User: The target is a polymerase beta nucleotidyltransferase domain-containing protein from Rhodopila globiformis, and the binder is an antibody Fv.

Target: MGSSAELLQRFRRDAERLYPVRLDRAILFGSRARGDAREDSDWDIALFIADFDRGRESRPLNFLCADYRLRGLKVSAIGLPTNRHGVDPGLLKHIDHDGVSL

Starting design: VH: QVQLLESGAVLARPGTSVKISCKASGFNIKNYMMHWVKQRPGQGLEWIGGNNQKKRKTMYDPKFQGRVTITADTSTSTVFMELSSLRSEDTAVYYCAREQYSELAYWGQGTLVTVSS VL: DIQMTQSPSSLSASVGDRVTITCKASQDFRFLLSWYQQKPEKAPKSLIYYADDLADGVPSRFSGSGSGTDYTLTISSLQPEDFATYYCLQIGLSPDTFGGGTKVEIK

What is the site like?

Model: It is mostly helical, with some loop residues. Nonpolar L18, P20, V21, P60 and F63 lie among acidic D14, E16 and D67 and basic R17, R56 and R59. Every structure and binding outcome here is computed, not measured.

Binder residues carry a VH or VL label, unlabelled residues are the target's, and numbering is sequential along each chain. Each variant is made from the template, the best design so far.

User: What does VH Y101P with VL D56N do?

Model: It is predicted to bind far more weakly. In the template, VH Y101 in CDR-H3 lies against R56 and E57 and hydrogen-bonds to R56, while VL D56 in CDR-L2 forms a salt bridge with that arginine. The variant cannot be placed reliably, so losing both partners of R56 is only a plausible cause.

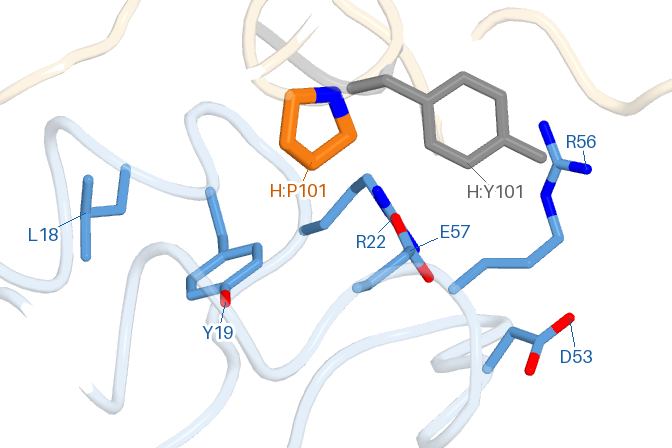
VH Y101P near R22, D53, R56 and E57, with the old side chain gray, the new one orange and target residues blue. In every panel, a dashed line is a polar contact in that particular model; some don't hold up in repeat predictions, and the text doesn't count them.

User: And VH K55Y with VL G92E?

Model: The pair is predicted to weaken binding. In CDR-H2, tyrosine trades the salt bridge between VH K55 and E16 for a hydrogen bond. In CDR-L3, VL E92 loses glycine's backbone hydrogen bond to R17. Either loss could matter.

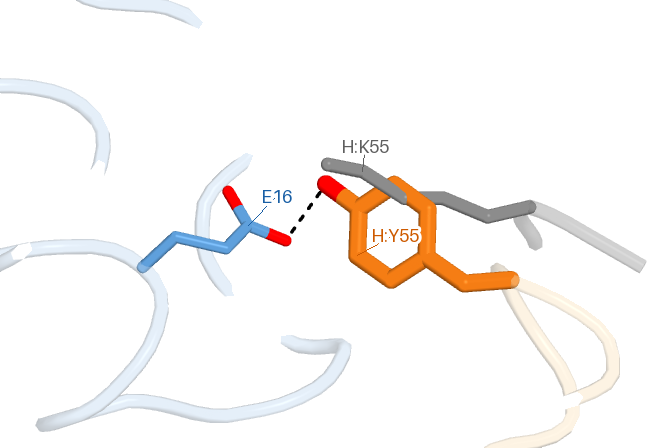
VH K55Y beside E16.

User: What about VH N31S with VL L33F?

Model: This variant is predicted to bind more tightly and becomes the template. VH residue 31 in CDR-H1 only grazes V21, R22 and A50 before and after, and VL residue 33 in CDR-L1 has no lasting contact either way. The contacts do not explain the gain.

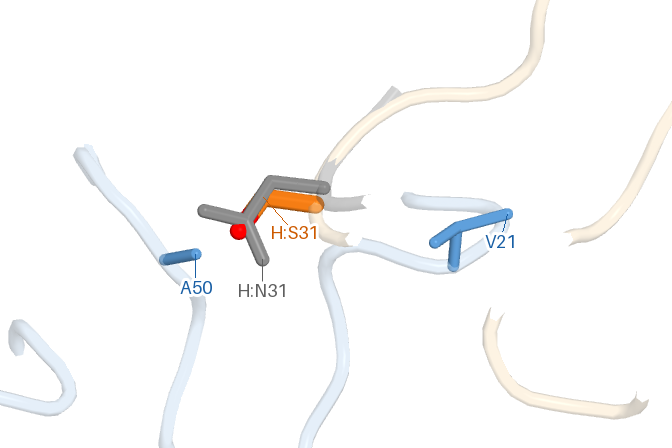
VH N31S near V21 and A50.

User: How does VL F29R/F31I fare?

Model: It is predicted to bind more weakly. In CDR-L1, VL I31 keeps phenylalanine's packing against P60 and F63 but loses R59. VL R29 replaces a residue with no stable contact and brings positive charge near R71, which may repel it.

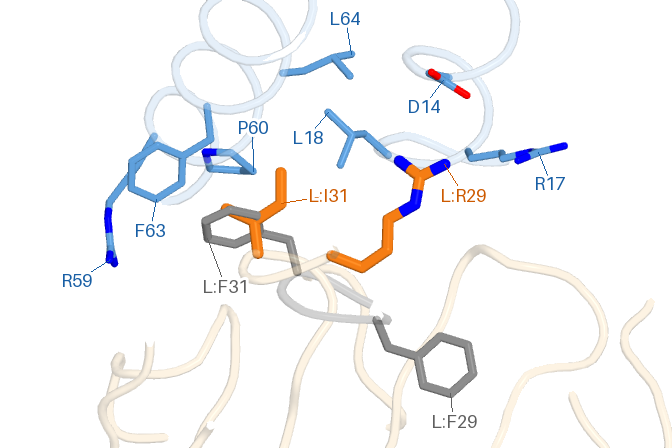
VL F29R/F31I with target residues including R59, P60 and F63.

User: And VH K57R with VL F31I/D52E?

Model: These are predicted to strengthen binding, and all three enter the template. VL E52 in CDR-L2 keeps aspartate's salt bridge to R59 and also packs against it, perhaps through its extra methylene. VL I31 here retains R59, P60 and F63, while VH residue 57 stays off the target. Nearby, VL R30 gains L64 packing and a salt bridge to D67. No single mutation can be credited.

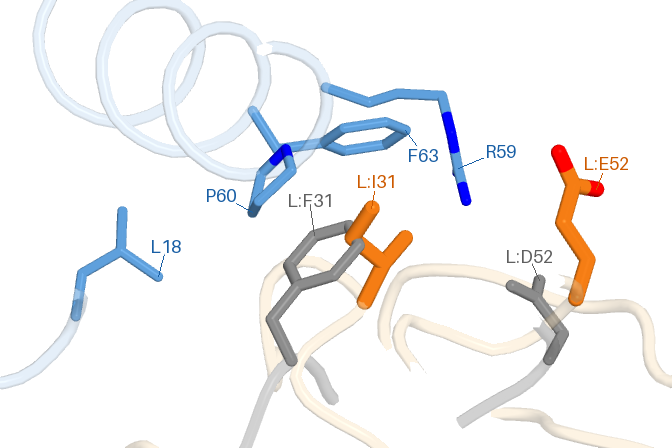
VL F31I/D52E near L18, R59, P60 and F63.

User: What happens with VH S102A and VL I91P?

Model: They are predicted to weaken binding greatly. Alanine removes the CDR-H3 serine's hydroxyl, and the hydrogen bond to the L18 backbone disappears. VL P91 loses isoleucine's faint contact with R17 and may also distort CDR-L3.

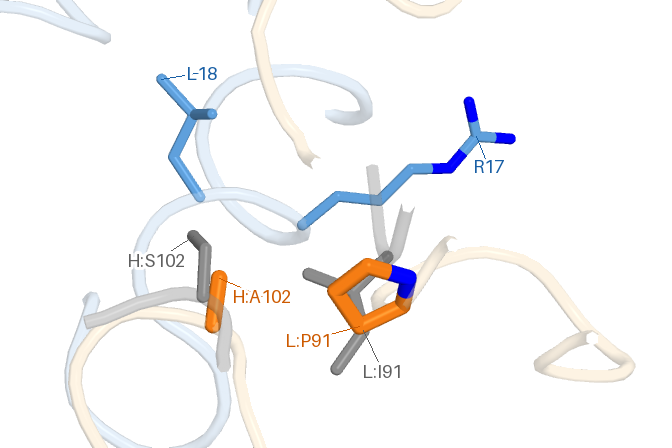
VH S102A and VL I91P beside R17 and L18.

User: What of VH K30T with VL F29R/P95T?

Model: Predicted binding is essentially unchanged, so the template stays. VH residue 30 still brushes V21, and neither VL position engages the target before or after. Elsewhere, new CDR-L3 contacts with R17 may offset VL R30 losing L64 and D67.

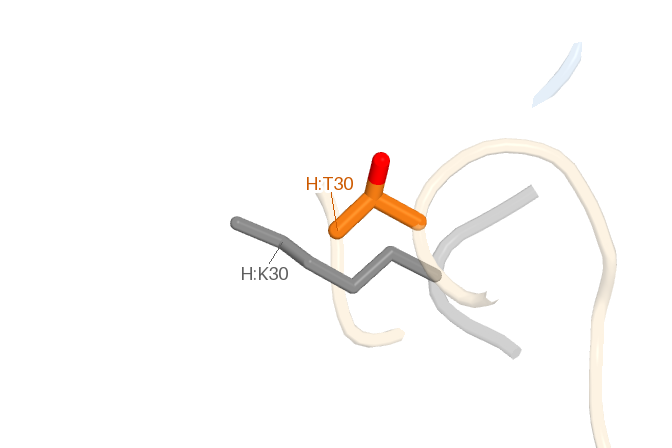
VH K30T, with no target residue close enough to draw.

User: And VL F29R/I91P?

Model: This variant is predicted to bind more weakly. VL R29 gains a backbone hydrogen bond to R17 but puts like charges together, and VL P91 no longer grazes R17. VL I31 also loses R59, P60 and F63, suggesting that CDR-L1 has shifted off its patch.

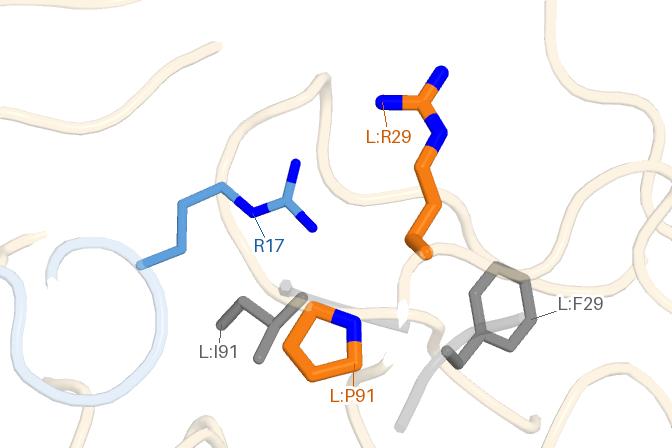
VL F29R/I91P near R17, with the old binder laid onto the new pose.

User: What does VH M33Y with VL R30M do?

Model: It is predicted to bind much more weakly. VL R30 forms salt bridges to D14 and D67 and lies against L64, whereas uncharged methionine settles against D14, R17 and L18. In CDR-H1, the bulkier VH Y33 touches V21 as well as methionine's partner P20, and VH K54 loses its salt bridge to D24. Either mutation could be responsible.

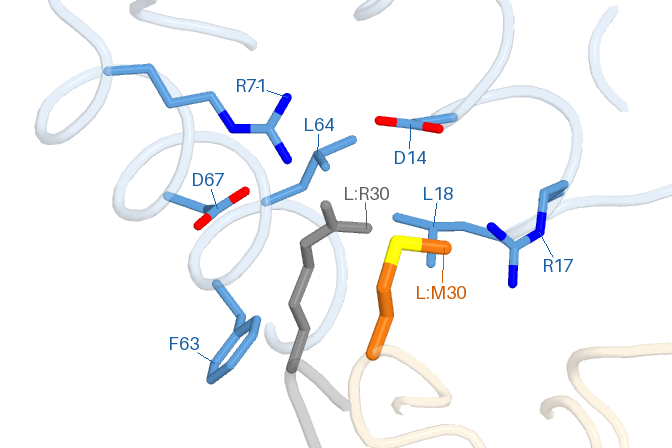
VL R30M among D14, R17, L18, L64 and D67.

User: And VL R30M with VH S31M instead?

Model: That pair is predicted to bind about as tightly as the template and is not kept. VL M30 retains L64 without the salt bridges, and VH residue 31 remains peripheral. The bridges therefore seem dispensable here, which casts suspicion on VH M33Y in the previous variant.

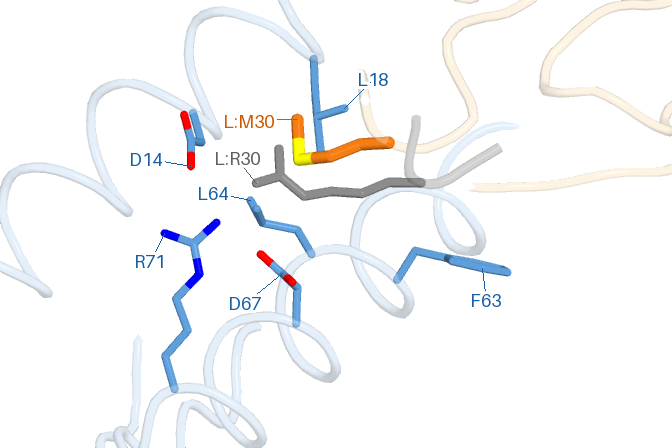
VL R30M near D14, L64, D67 and R71.

User: How about VH S31N with VL I31Y/I91K?

Model: Together they are predicted to weaken binding. VL Y31 keeps F63 but loses R59 and P60, so tyrosine may fit this patch poorly. The other two positions keep their faint contacts, though VL K91 now presents a positive charge to R17.

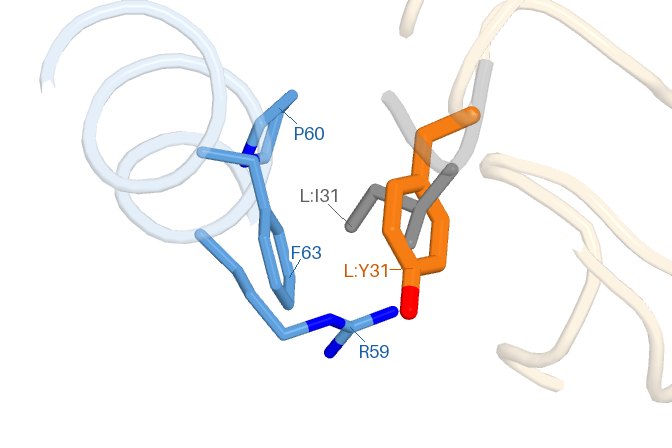
VL I31Y beside R59, P60 and F63.

User: And VH K30T with VL I31Y?

Model: This too is predicted to bind more weakly. VH residue 30 still skims V21, while VL Y31 holds P60 and F63 but loses R59. In both tyrosine variants VL R30 leaves L64, suggesting that the larger, more polar side chain unsettles the loop.

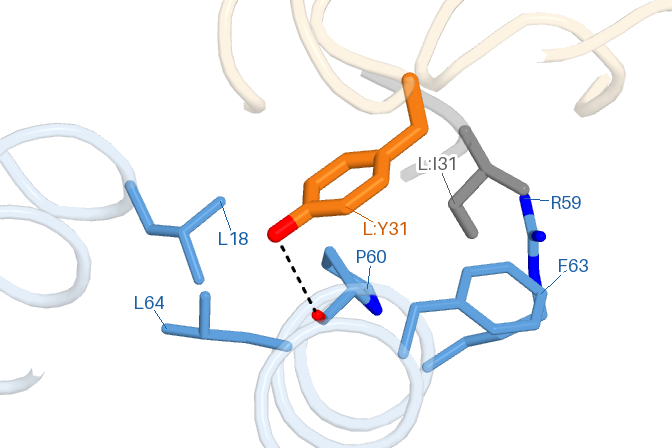
VL I31Y near R59, P60, F63 and L64.

User: What does VL Y49V/I91Y do?

Model: It is predicted to weaken binding sharply. In the template, framework residue VL Y49 only brushes R56, as VL I91 does R17. The variant has no reliable pose, so contacts cannot show whether shrinking one or enlarging the other matters more.

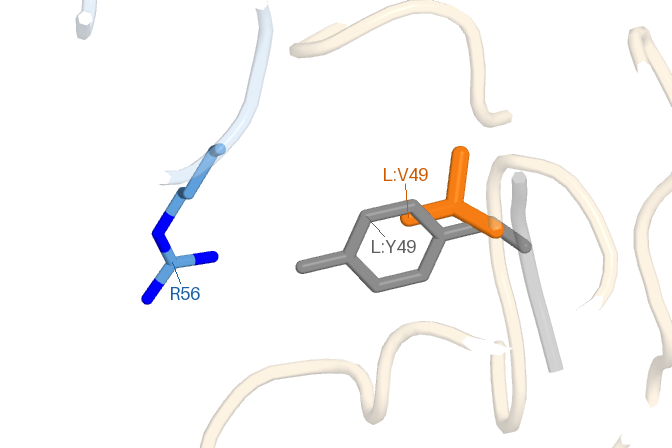
VL Y49V beside R56.

User: What about VH K30M with VL R30H/I91E?

Model: The variant is predicted to bind more weakly. VL H30 rests against F63 and L64, with a hydrogen bond to D67 replacing arginine's salt bridges. VL E91 still only grazes R17 despite its opposite charge, and VH residue 30 stays marginal. Since methionine seems tolerated at VL position 30, the lost bridges alone are an unlikely explanation.

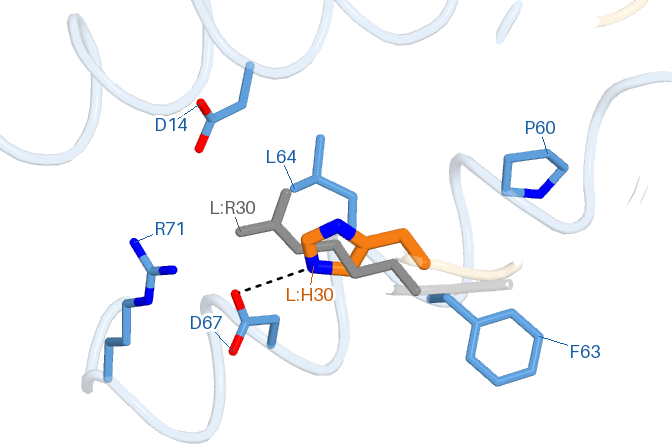
VL R30H among D14, F63, L64 and D67.

User: And VH K30T/E103R?

Model: This pair is predicted to strengthen binding and joins the template. VH residue 30 brushes V21 as before, and VH residue 103 in CDR-H3 has no stable contact with either charge. The salt bridge from VH K54 to D24 and the hydrogen bond from VH S102 to L18 even disappear, so the contacts leave the gain unexplained.

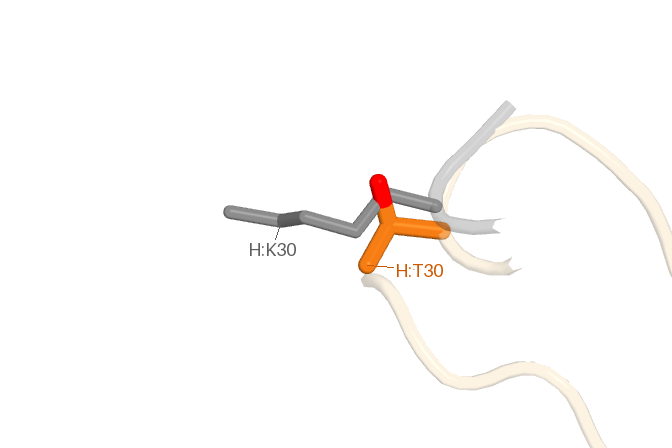
VH K30T, with no target residue near enough to show.

User: How does VL F29R/S94D/D96V fare?

Model: It is predicted to bind more weakly. Valine removes the salt bridge between VL D96 in CDR-L3 and R17, and VL D94 gains only a glancing contact there. VL R29 also approaches the like-charged R71. Poorer charge pairing is a reasonable inference.

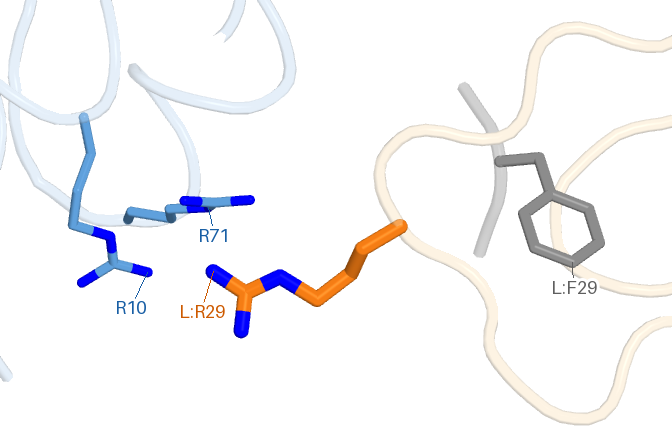
VL F29R near R10 and R71, with the old binder laid onto the new pose.

User: What about VH S102A with VL F29R?

Model: They are predicted to weaken binding severely. VH A102 loses serine's light touch on L18. VL R29 takes over the D14 salt bridge from VL R30, and VL I31 loses R59. This template already lacks the serine's hydrogen bond to L18, so any role for the serine may lie in shaping CDR-H3.

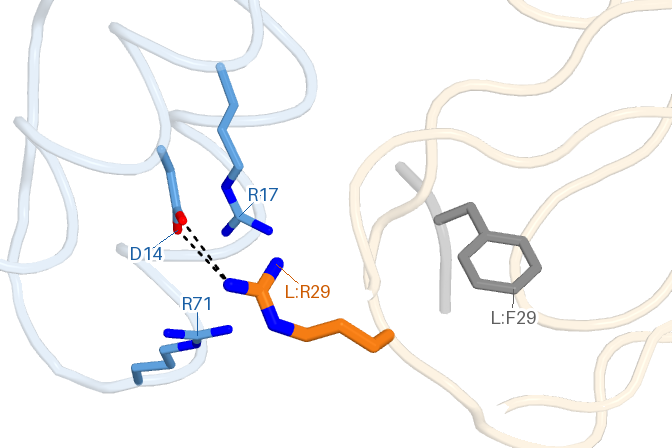
VL F29R near D14, R17 and R71, with the old binder laid onto the new pose.

User: And VL F29R/I91P/D96V?

Model: This variant is predicted to bind more weakly. R17 loses its packing with VL I91 and its salt bridges to VL D96 and VH E99, while VL R29 merely grazes it. VL I31 also slips off R59 and P60. Both disruptions may contribute.

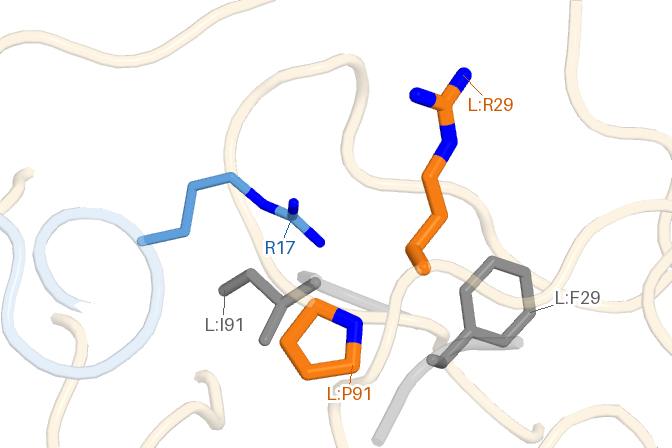
VL F29R/I91P beside R17, with the old binder laid onto the new pose.

User: Which design is best overall?

Model: The one carrying VH K30T/N31S/K57R/E103R and VL F31I/L33F/D52E. It is predicted to bind far more tightly than the start, with moderate confidence in the modelled interface.

Final design: VH: QVQLLESGAVLARPGTSVKISCKASGFNITSYMMHWVKQRPGQGLEWIGGNNQKKRRTMYDPKFQGRVTITADTSTSTVFMELSSLRSEDTAVYYCAREQYSRLAYWGQGTLVTVSS VL: DIQMTQSPSSLSASVGDRVTITCKASQDFRILFSWYQQKPEKAPKSLIYYAEDLADGVPSRFSGSGSGTDYTLTISSLQPEDFATYYCLQIGLSPDTFGGGTKVEIK

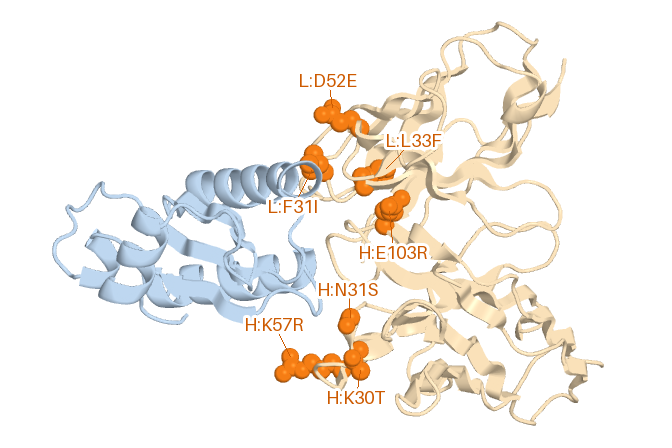
The whole final complex, with the target pale blue, the binder pale orange and side chains that differ from the start as orange spheres.

User: What does this target want from a binder?

Model: The predictions favor acidic partners for its arginines: VL E52 and VL D53 for R59, VL D56 for R56, and VL D96 and VH E99 for R17. VH K55 supplies a positive charge for E16. VL R30 does so for D14 and D67, although methionine can apparently stand in.

They also favor nonpolar packing, with VL I31 against R59, P60 and F63, VL L32 against L18, VH M33 against P20 and VL I91 against R17. The aromatic VH Y101 and VL Y50 both lie against R56.

The predictions argue against proline at VH 101, alanine at VH 102, tyrosine at VH 33 or VL 31, and removing the acids facing R17 and R56. Every variant replacing VL I91 is predicted to bind more weakly, and none containing VL F29R improves on its template. Because mutations always come in groups here, each of these preferences remains an inference.